Engineer: The target is an HK97 gp10 family phage protein from a Polyangiaceae bacterium.

Target sequence: MPIRIPADVPKLVAREKREARVRKAQSDALERTKARAKALERAGAAEPARRALGFARALAKKLALPPGGIRIFVDHRGRCITRAWVMPDGSLYIQHVVQPFAVFNVHVRRKSDLLDKAPAHFIHALAAAIDSREVWKHVRENR

Starting minibinder: GDFDFDESDPDYQELKEKADKYLDENPDDTYGMSDEDYEKLMKKVMGTEEQFKKYLKIKKKFEKAYKKKYFKQ

Predicted structure:
């Protein structure tokens, strides 16, 4: 004996289907907005990232660096320590610690490594340290 | 406000002091370390299992607050 379906069930199903489409459309729109904002942030960090990697490559060509590289950036700002090494192959190794916890460790061979694996605010900070010539104090100390 | 982490916590300050001293004295020891390797290093730096358990507990709170503030954008 088949189960009799209440007369309003097809209408309820149709409403739920419409509501699901609306929720999906709203979710899709939000995801596009988030993606656009992330792309703008990444684009804004592109020039600072290029300058940082360009500095590392130039330094490695100019100096005969040891196998472990040379530390060029140490910034103690409150509880934060940011350290960067230039490696003999012209790459960067970057460690960001908010003491006593490591937050990220990134080996940067390409600009995209920095853009994809480090927060934008850090990329700007490293570039600012290069622009201010602060990195030369560390280069002299560790050479 | 936005950074929900108690920096005045005496346990946090003690752990930070130990780590600061070690890292200042051994600036190249962390080169190339994964997060797992860094955690193993901090286990040695904390010195006791009790201090390392405190480290892990506080680290979890910190990571949650830091991720919320800086990585979710």
């Amino acid at each position: 004996m088949p189960i009799r379906i209440p007369a309003d069930v097809p209408k309820l199903v149709a409403r739920e289907k419409r509501e699901a489409r609306v929720r999906k459309a709203q979710s899709d729109a939000l995801e596009r907005t988030k993606a656009r904002a992330k792309a703008l942030e990444r684009a804004g960090a592109a020039e600072p990232a290029r300058r940082a990697l360009g500095f590392a490559r130039a330094l490695a060509k100019k100096l005969a660096l040891p196998p472990g590289g040379i530390r060029i950036f140490v910034d103690h700002r409150g509880r934060c320590i940011t350290r960067a090494w230039v490696m003999p192959d012209g790459s960067l190794y970057i460690q960001h610690v908010v003491q006593p916890f490591a937050v990220f460790n990134v080996h940067v061979r390409r600009k995209s490594d920095l853009l994809d694996k480090a927060p934008a605010h850090f990329i700007h900070a490293l570039a600012a340290a290069i622009d201010s010539r602060e990195v030369w104090k560390h280069v002299r100390e560790n050479r | 406000g936005d950074f929900d982490f108690d920096e005045s916590d005496p346990d946090y300050q003690e752990l930070k002091e130990k780590a600061d001293k070690y890292l200042d004295e051994n600036p190249d020891d962390t080169y190339g370390m994964s997060d797992e390797d860094y955690e193993k290093l901090m286990k040695k730096v904390m010195g006791t299992e009790e201090q390392f358990k405190k480290y892990l507990k506080i680290k979890k709170k910190f990571e949650k607050a830091y991720k919320k503030k800086y990585f979710k954008q």

Analyst: All structures and binding outcomes here are computed predictions, not measurements.

Engineer: The first step is Lys59Met + Gln73Leu, in the binder's third helix and at its C-terminus. Does it gain or lose affinity?

Analyst: It loses predicted affinity, so the starting design remains the current lead. Both mutations replace polar side chains with hydrophobic ones, but neither design is placed reliably on the target, so contacts cannot explain the loss.

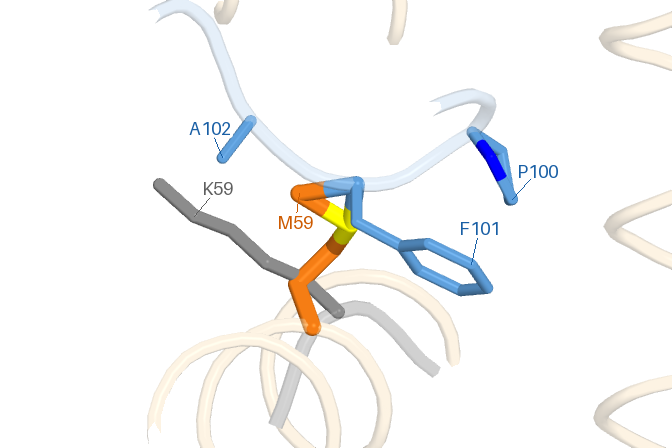
Lys59Met near target Pro100, Phe101 and Ala102, with the old side chain gray, the new one orange and target residues blue. These views use one predicted model apiece and draw its polar contacts as dashes; the text counts only contacts that most of the models share.

Engineer: Is Tyr55Ser, also in helix 3, harmful or helpful to the complex?

Analyst: Roughly neutral in the prediction, and it is not kept. The small serine rests against target Phe101, but the tyrosine's placement is too uncertain for comparison.

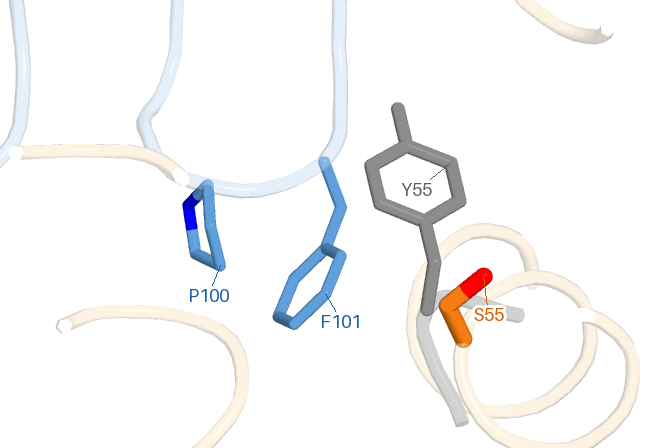
Tyr55Ser with target Pro100 and Phe101.

Engineer: Is Phe71Met, in the C-terminal loop, a gain or a loss for binding?

Analyst: Seemingly a wash for predicted binding, so Phe71 stays. A flexible hydrophobic chain replaces a rigid ring, and the docking is unresolved with either.

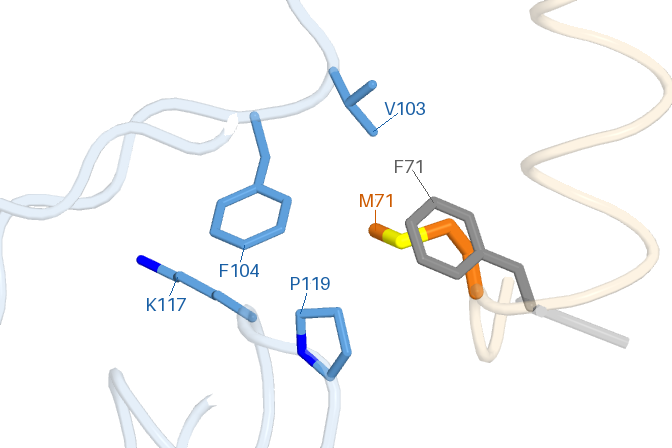
Phe71Met with target Val103, Phe104, Lys117 and Pro119.

Engineer: Tell me whether Lys59Leu alone gains or loses affinity.

Analyst: It loses predicted affinity and is dropped. Leucine keeps a hydrocarbon chain on helix 3 but lacks the charged amine. That may matter, though there are no dependable contacts to confirm it.

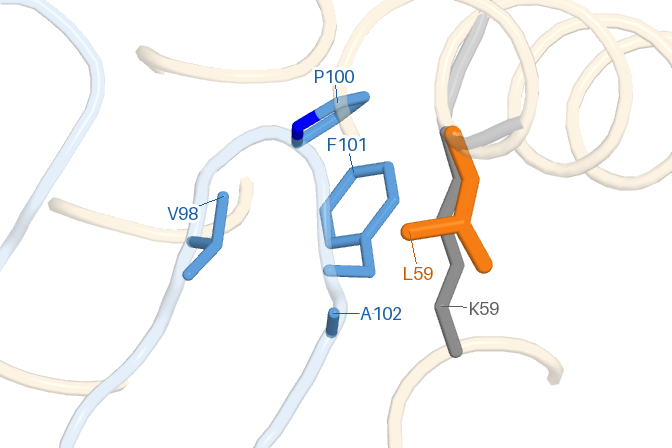
Lys59Leu near target Val98, Pro100, Phe101 and Ala102, with the old binder laid onto the new pose.

Engineer: Does Tyr55Lys harm or help the complex?

Analyst: It harms the modelled complex, so Tyr55 stays. Since serine is tolerated here, the trouble may be lysine's charge or length more than the missing ring, but the binder's position remains uncertain.

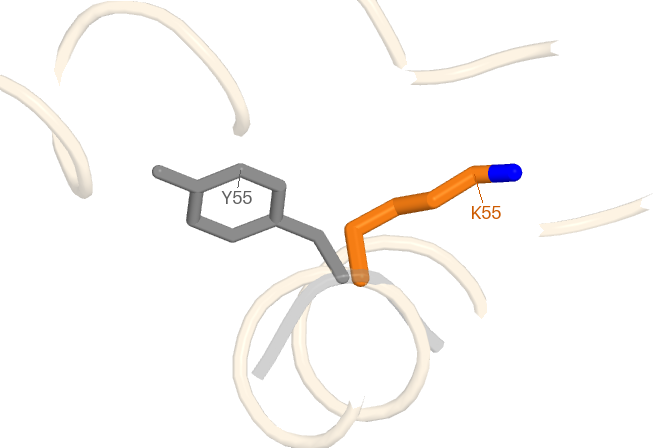
Tyr55Lys, with the old binder laid onto the new pose and no target residue close enough to draw.

Engineer: In your view, is Gln73Ala a gain or a loss?

Analyst: Seemingly neither, as computed, and it is not carried forward. Trimming the last residue's polar side chain to a methyl group leaves the docking unsettled.

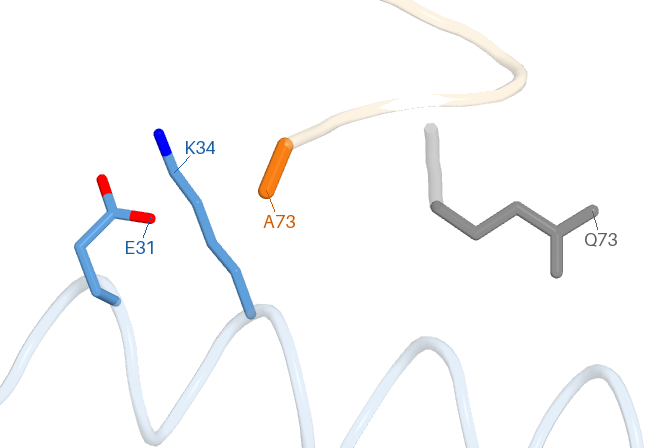
Gln73Ala near target Glu31 and Lys34, with the old binder laid onto the new pose.

Engineer: Does Lys59Tyr gain or lose affinity?

Analyst: It is predicted to lose affinity, and the current lead stands. An aromatic ring with a hydroxyl apparently cannot replace lysine here, though no trustworthy contacts show why.

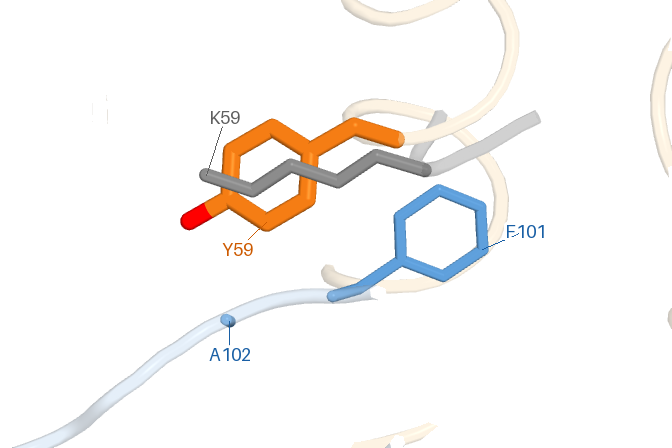
Lys59Tyr with target Phe101 and Ala102.

Engineer: Is Lys59Thr harmful or helpful?

Analyst: Harmful in the prediction, so Lys59 stays. Threonine is short and suits helices poorly, but what all the replacements here share is loss of the positive amine. Without a settled complex, that explanation is only an inference.

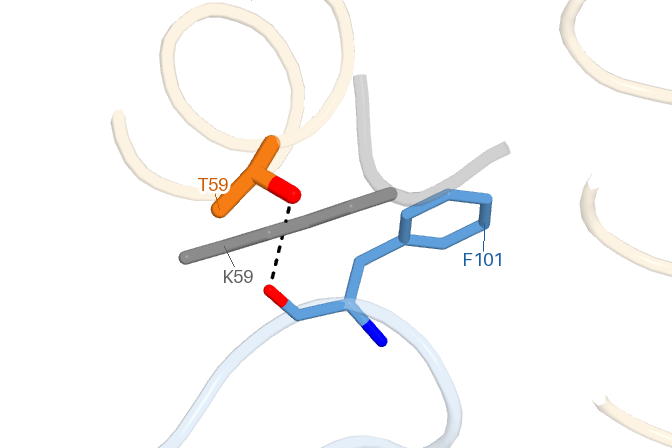
Lys59Thr with target Phe101.

Engineer: Would you call Tyr31Glu, in the loop after helix 1, a gain or a loss?

Analyst: A large predicted gain, and it becomes the current lead. The previously unsettled binder now has a defined position, with its Glu31 against target Arg71, Arg83 and Trp85 and a salt bridge to Arg71. A negative carboxylate plausibly suits this positive patch much better than a neutral ring.

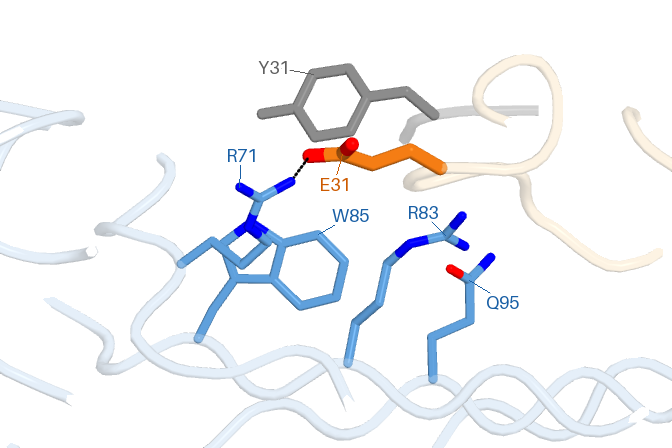
Tyr31Glu near target Arg71, Arg83, Trp85 and Gln95, with the old binder laid onto the new pose.

Engineer: Tell me whether Thr30Ser, next door in that loop, gains or loses affinity.

Analyst: It gains predicted affinity and is kept. Like threonine, serine hydrogen bonds to target Arg83 and, through its backbone, to Gln95. Elsewhere, binder Tyr55 meets target Pro100, while binder Tyr38 loses its hydrogen bond to that proline's backbone and binder Glu63 leaves target Phe104. Removing a methyl group may ease the loop's fit, but the contacts give no clear reason.

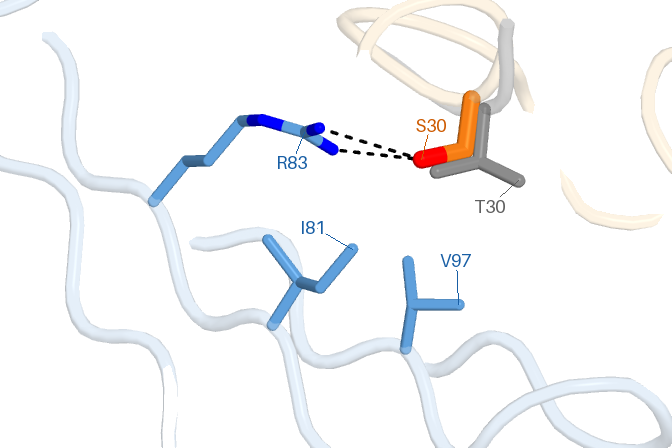
Thr30Ser with target Ile81, Arg83 and Val97.

Engineer: Is Ala19Ile + Phe62Met + Glu63Thr, spanning helices 1 and 3, harmful or helpful?

Analyst: Helpful, as modelled, and all three join the current lead. Ile19 keeps alanine's contact with target Pro100 and also reaches Phe101. Met62 lies against target Val98, Phe101 and Ala102, as phenylalanine does, while position 63 switches from target Ala102 to Phe104.

Binder Phe3 also settles against target Arg79, Cys80 and Val98, although binder Leu23 leaves target Gln99 and Pro100, and binder Ser30 loses its hydrogen bond to target Arg83. Better coverage of this hydrophobic surface may explain the gain, but no mutation can be singled out.

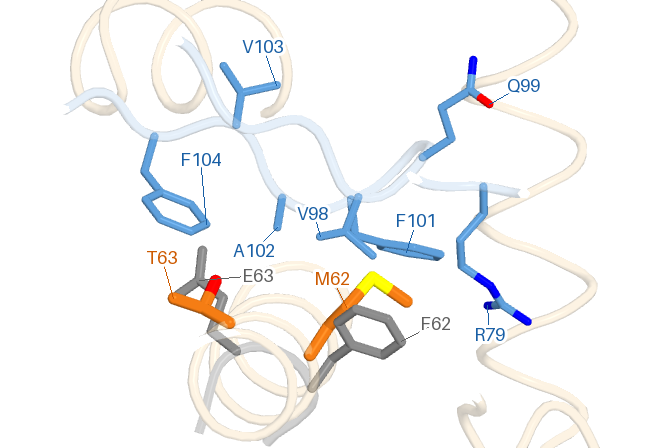
Phe62Met + Glu63Thr with target residues including Val98, Phe101, Ala102 and Phe104.

Engineer: Is Leu15Tyr + Ile58Phe + Phe71Leu a gain or a loss for binding?

Analyst: A large predicted loss, so none is kept. Positions 15 and 58, in helices 1 and 3, still touch target Phe101 with their bulkier side chains. In the terminal loop, Leu71 retains target Phe104 and Lys117 and adds Ala118 and Pro119, but gives up His96, Val106 and a backbone hydrogen bond to Lys38.

Binder Gly32 also loses its backbone hydrogen bond to target Gln95, and new bonds from binder Asp35 and Tyr38 evidently do not compensate. Crowding around target Phe101 or the missing ring at binder position 71 could each contribute.

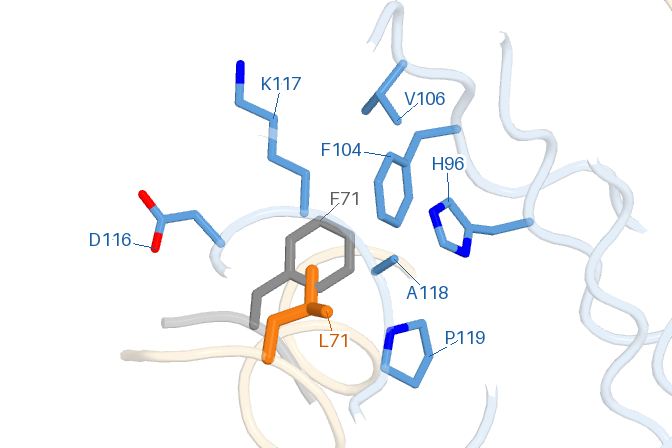
Phe71Leu with target residues including His96, Phe104, Val106, Lys117 and Pro119.

Engineer: Does Tyr55Asn + Tyr66Leu, both in helix 3, gain or lose affinity?

Analyst: It loses a great deal of predicted affinity and is dropped. In the current lead, Tyr55 leans on target Phe101 and hydrogen bonds to its backbone. Binder Tyr66 nestles among target Cys80, His96, Val98 and Phe104, hydrogen bonding to His96. The variant no longer docks reliably, perhaps because neither replacement combines a broad ring with a polar tip. Their separate effects are unknown.

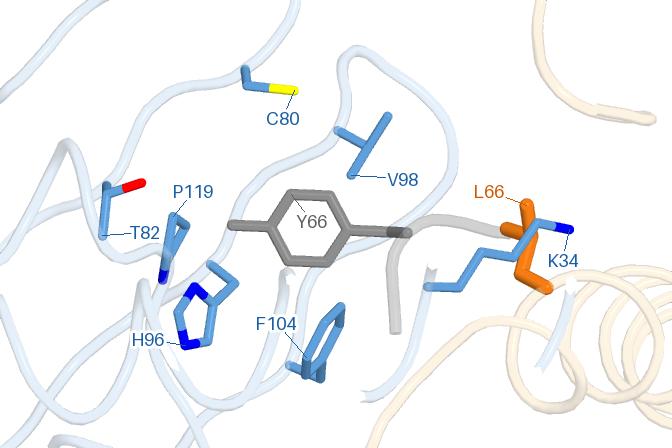
Tyr66Leu near target Cys80, His96, Val98 and Phe104, with the variant laid onto the earlier design's pose.

Engineer: Is Tyr12Gln + Glu17Lys, in helix 1, harmful or helpful?

Analyst: Helpful in the prediction, and it becomes the current lead. Gln12 gives up tyrosine's hydrogen bond to target Arg79 and its contact with Phe101, while position 17 has no lasting target contact either way.

The benefit may be indirect, through a rearranged N-terminus. Binder Asp4 takes over from Glu7 in a salt bridge to target Arg79, and binder Phe5 meets target Arg79 and Pro100. Meanwhile binder Phe3 leaves that arginine, and binder Leu15 leaves target Phe101. Either mutation, or both, could be responsible.

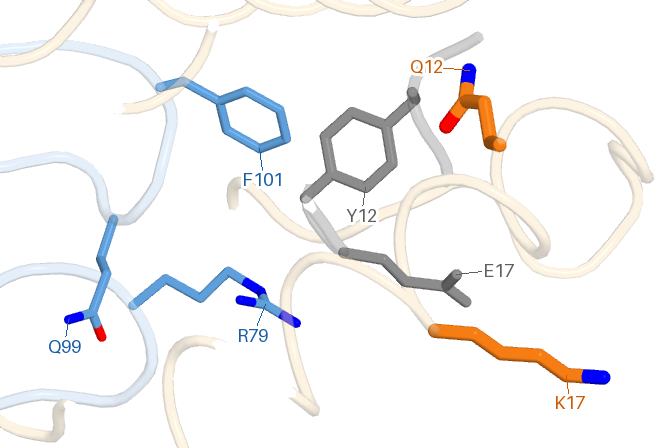
Tyr12Gln + Glu17Lys with target Arg79, Gln99 and Phe101.

Engineer: Do you see Tyr66Gly + Tyr70Met + Lys72Arg, at the end of helix 3 and just beyond, as a gain or a loss?

Analyst: A large loss in computed binding, so the current lead stands. Glycine removes the ring that sits by target His96 and Phe104, and may loosen the helix. In the current lead, Tyr70 also covers target Pro119 and His121, and binder Lys72 pairs backbone to backbone with target Asp116. The variant has no dependable placement. Losing aromatic packing is a plausible cause, but the three mutations cannot be separated.

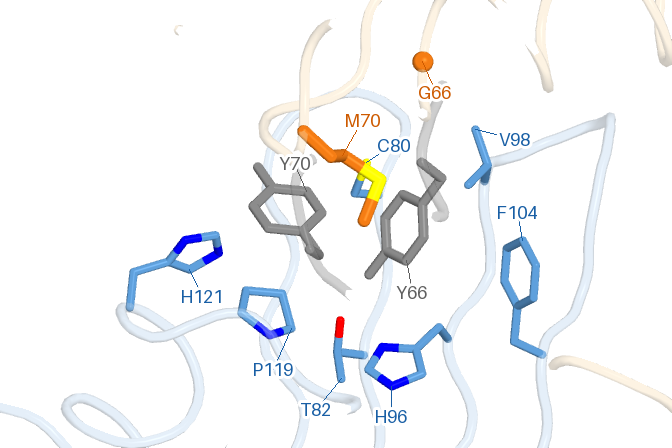
Tyr66Gly + Tyr70Met near target His96, Phe104, Pro119 and His121, with the variant laid onto the earlier design's pose.

Engineer: Tell me whether Leu23Phe + Glu31Tyr, in helix 1 and the following loop, gains or loses affinity.

Analyst: Predicted affinity falls sharply, and neither is kept. Phe23 lacks leucine's contact with target Gln99. Binder Tyr31 still touches target Arg71 and Arg83, but loses Trp85 and the salt bridges that glutamate now makes to those arginines. The bridge from binder Asp28 to target Arg83 goes too, and binder Ser30 and Tyr38 leave target Val97. Given the earlier result for Tyr31Glu alone, the lost charge probably matters, though Phe23 may contribute.

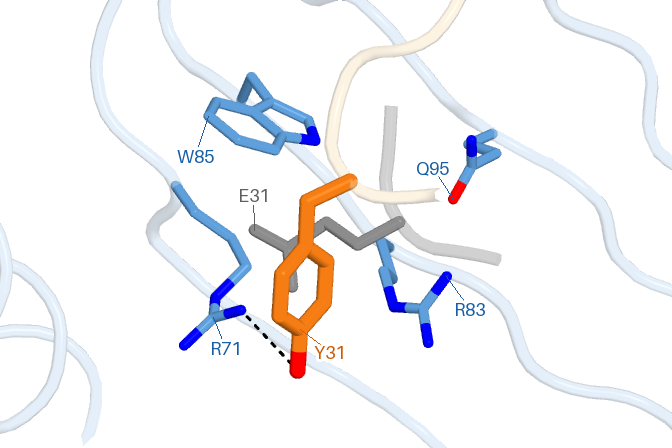
Glu31Tyr with target Arg71, Arg83, Trp85 and Gln95.

Engineer: Which design is best overall?

Analyst: The one carrying Tyr12Gln + Glu17Lys + Ala19Ile + Thr30Ser + Tyr31Glu + Phe62Met + Glu63Thr. It is predicted to bind far better than the start, with a confidently modelled interface.

Final sequence: GDFDFDESDPDQQELKKKIDKYLDENPDDSEGMSDEDYEKLMKKVMGTEEQFKKYLKIKKKMTKAYKKKYFKQ

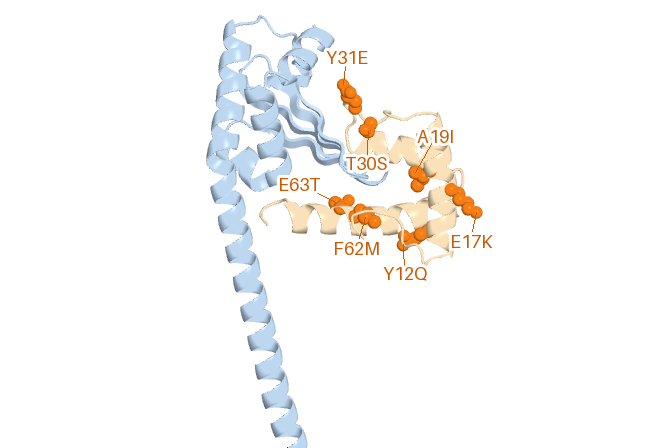
The whole final complex, with the target pale blue, the binder pale orange and side chains that differ from the start as orange spheres.

Engineer: What does this target want from a binder?

Analyst: The predictions favor acidic side chains facing its arginines. The clearest case is binder Glu31 at target Arg71 and Arg83, with binder Asp28 and a small, polar Ser30 alongside. Binder Asp4 and Asp20 similarly pair with target Arg79.

They also favor hydrophobic cover for the target stretch from His96 to Phe104. Binder Phe5, Ile19, Tyr38, Tyr55, Ile58 and Met62 gather around target Pro100 and Phe101. Binder Tyr66 and Phe71 bring rings to target His96 and Phe104, and binder Tyr70 to target Pro119 and His121. Support for these comes from contacts and combined mutations, so individual contributions are less certain.

Binder position 59 appears best left as lysine, which hydrogen bonds to the backbone of target Phe101 in the final model. The predictions argue against tyrosine at binder position 31, lysine at 55, and combinations that strip rings from helix 3 and the terminal loop. A mutation that looks neutral before the binder docks reliably may not stay neutral once it does.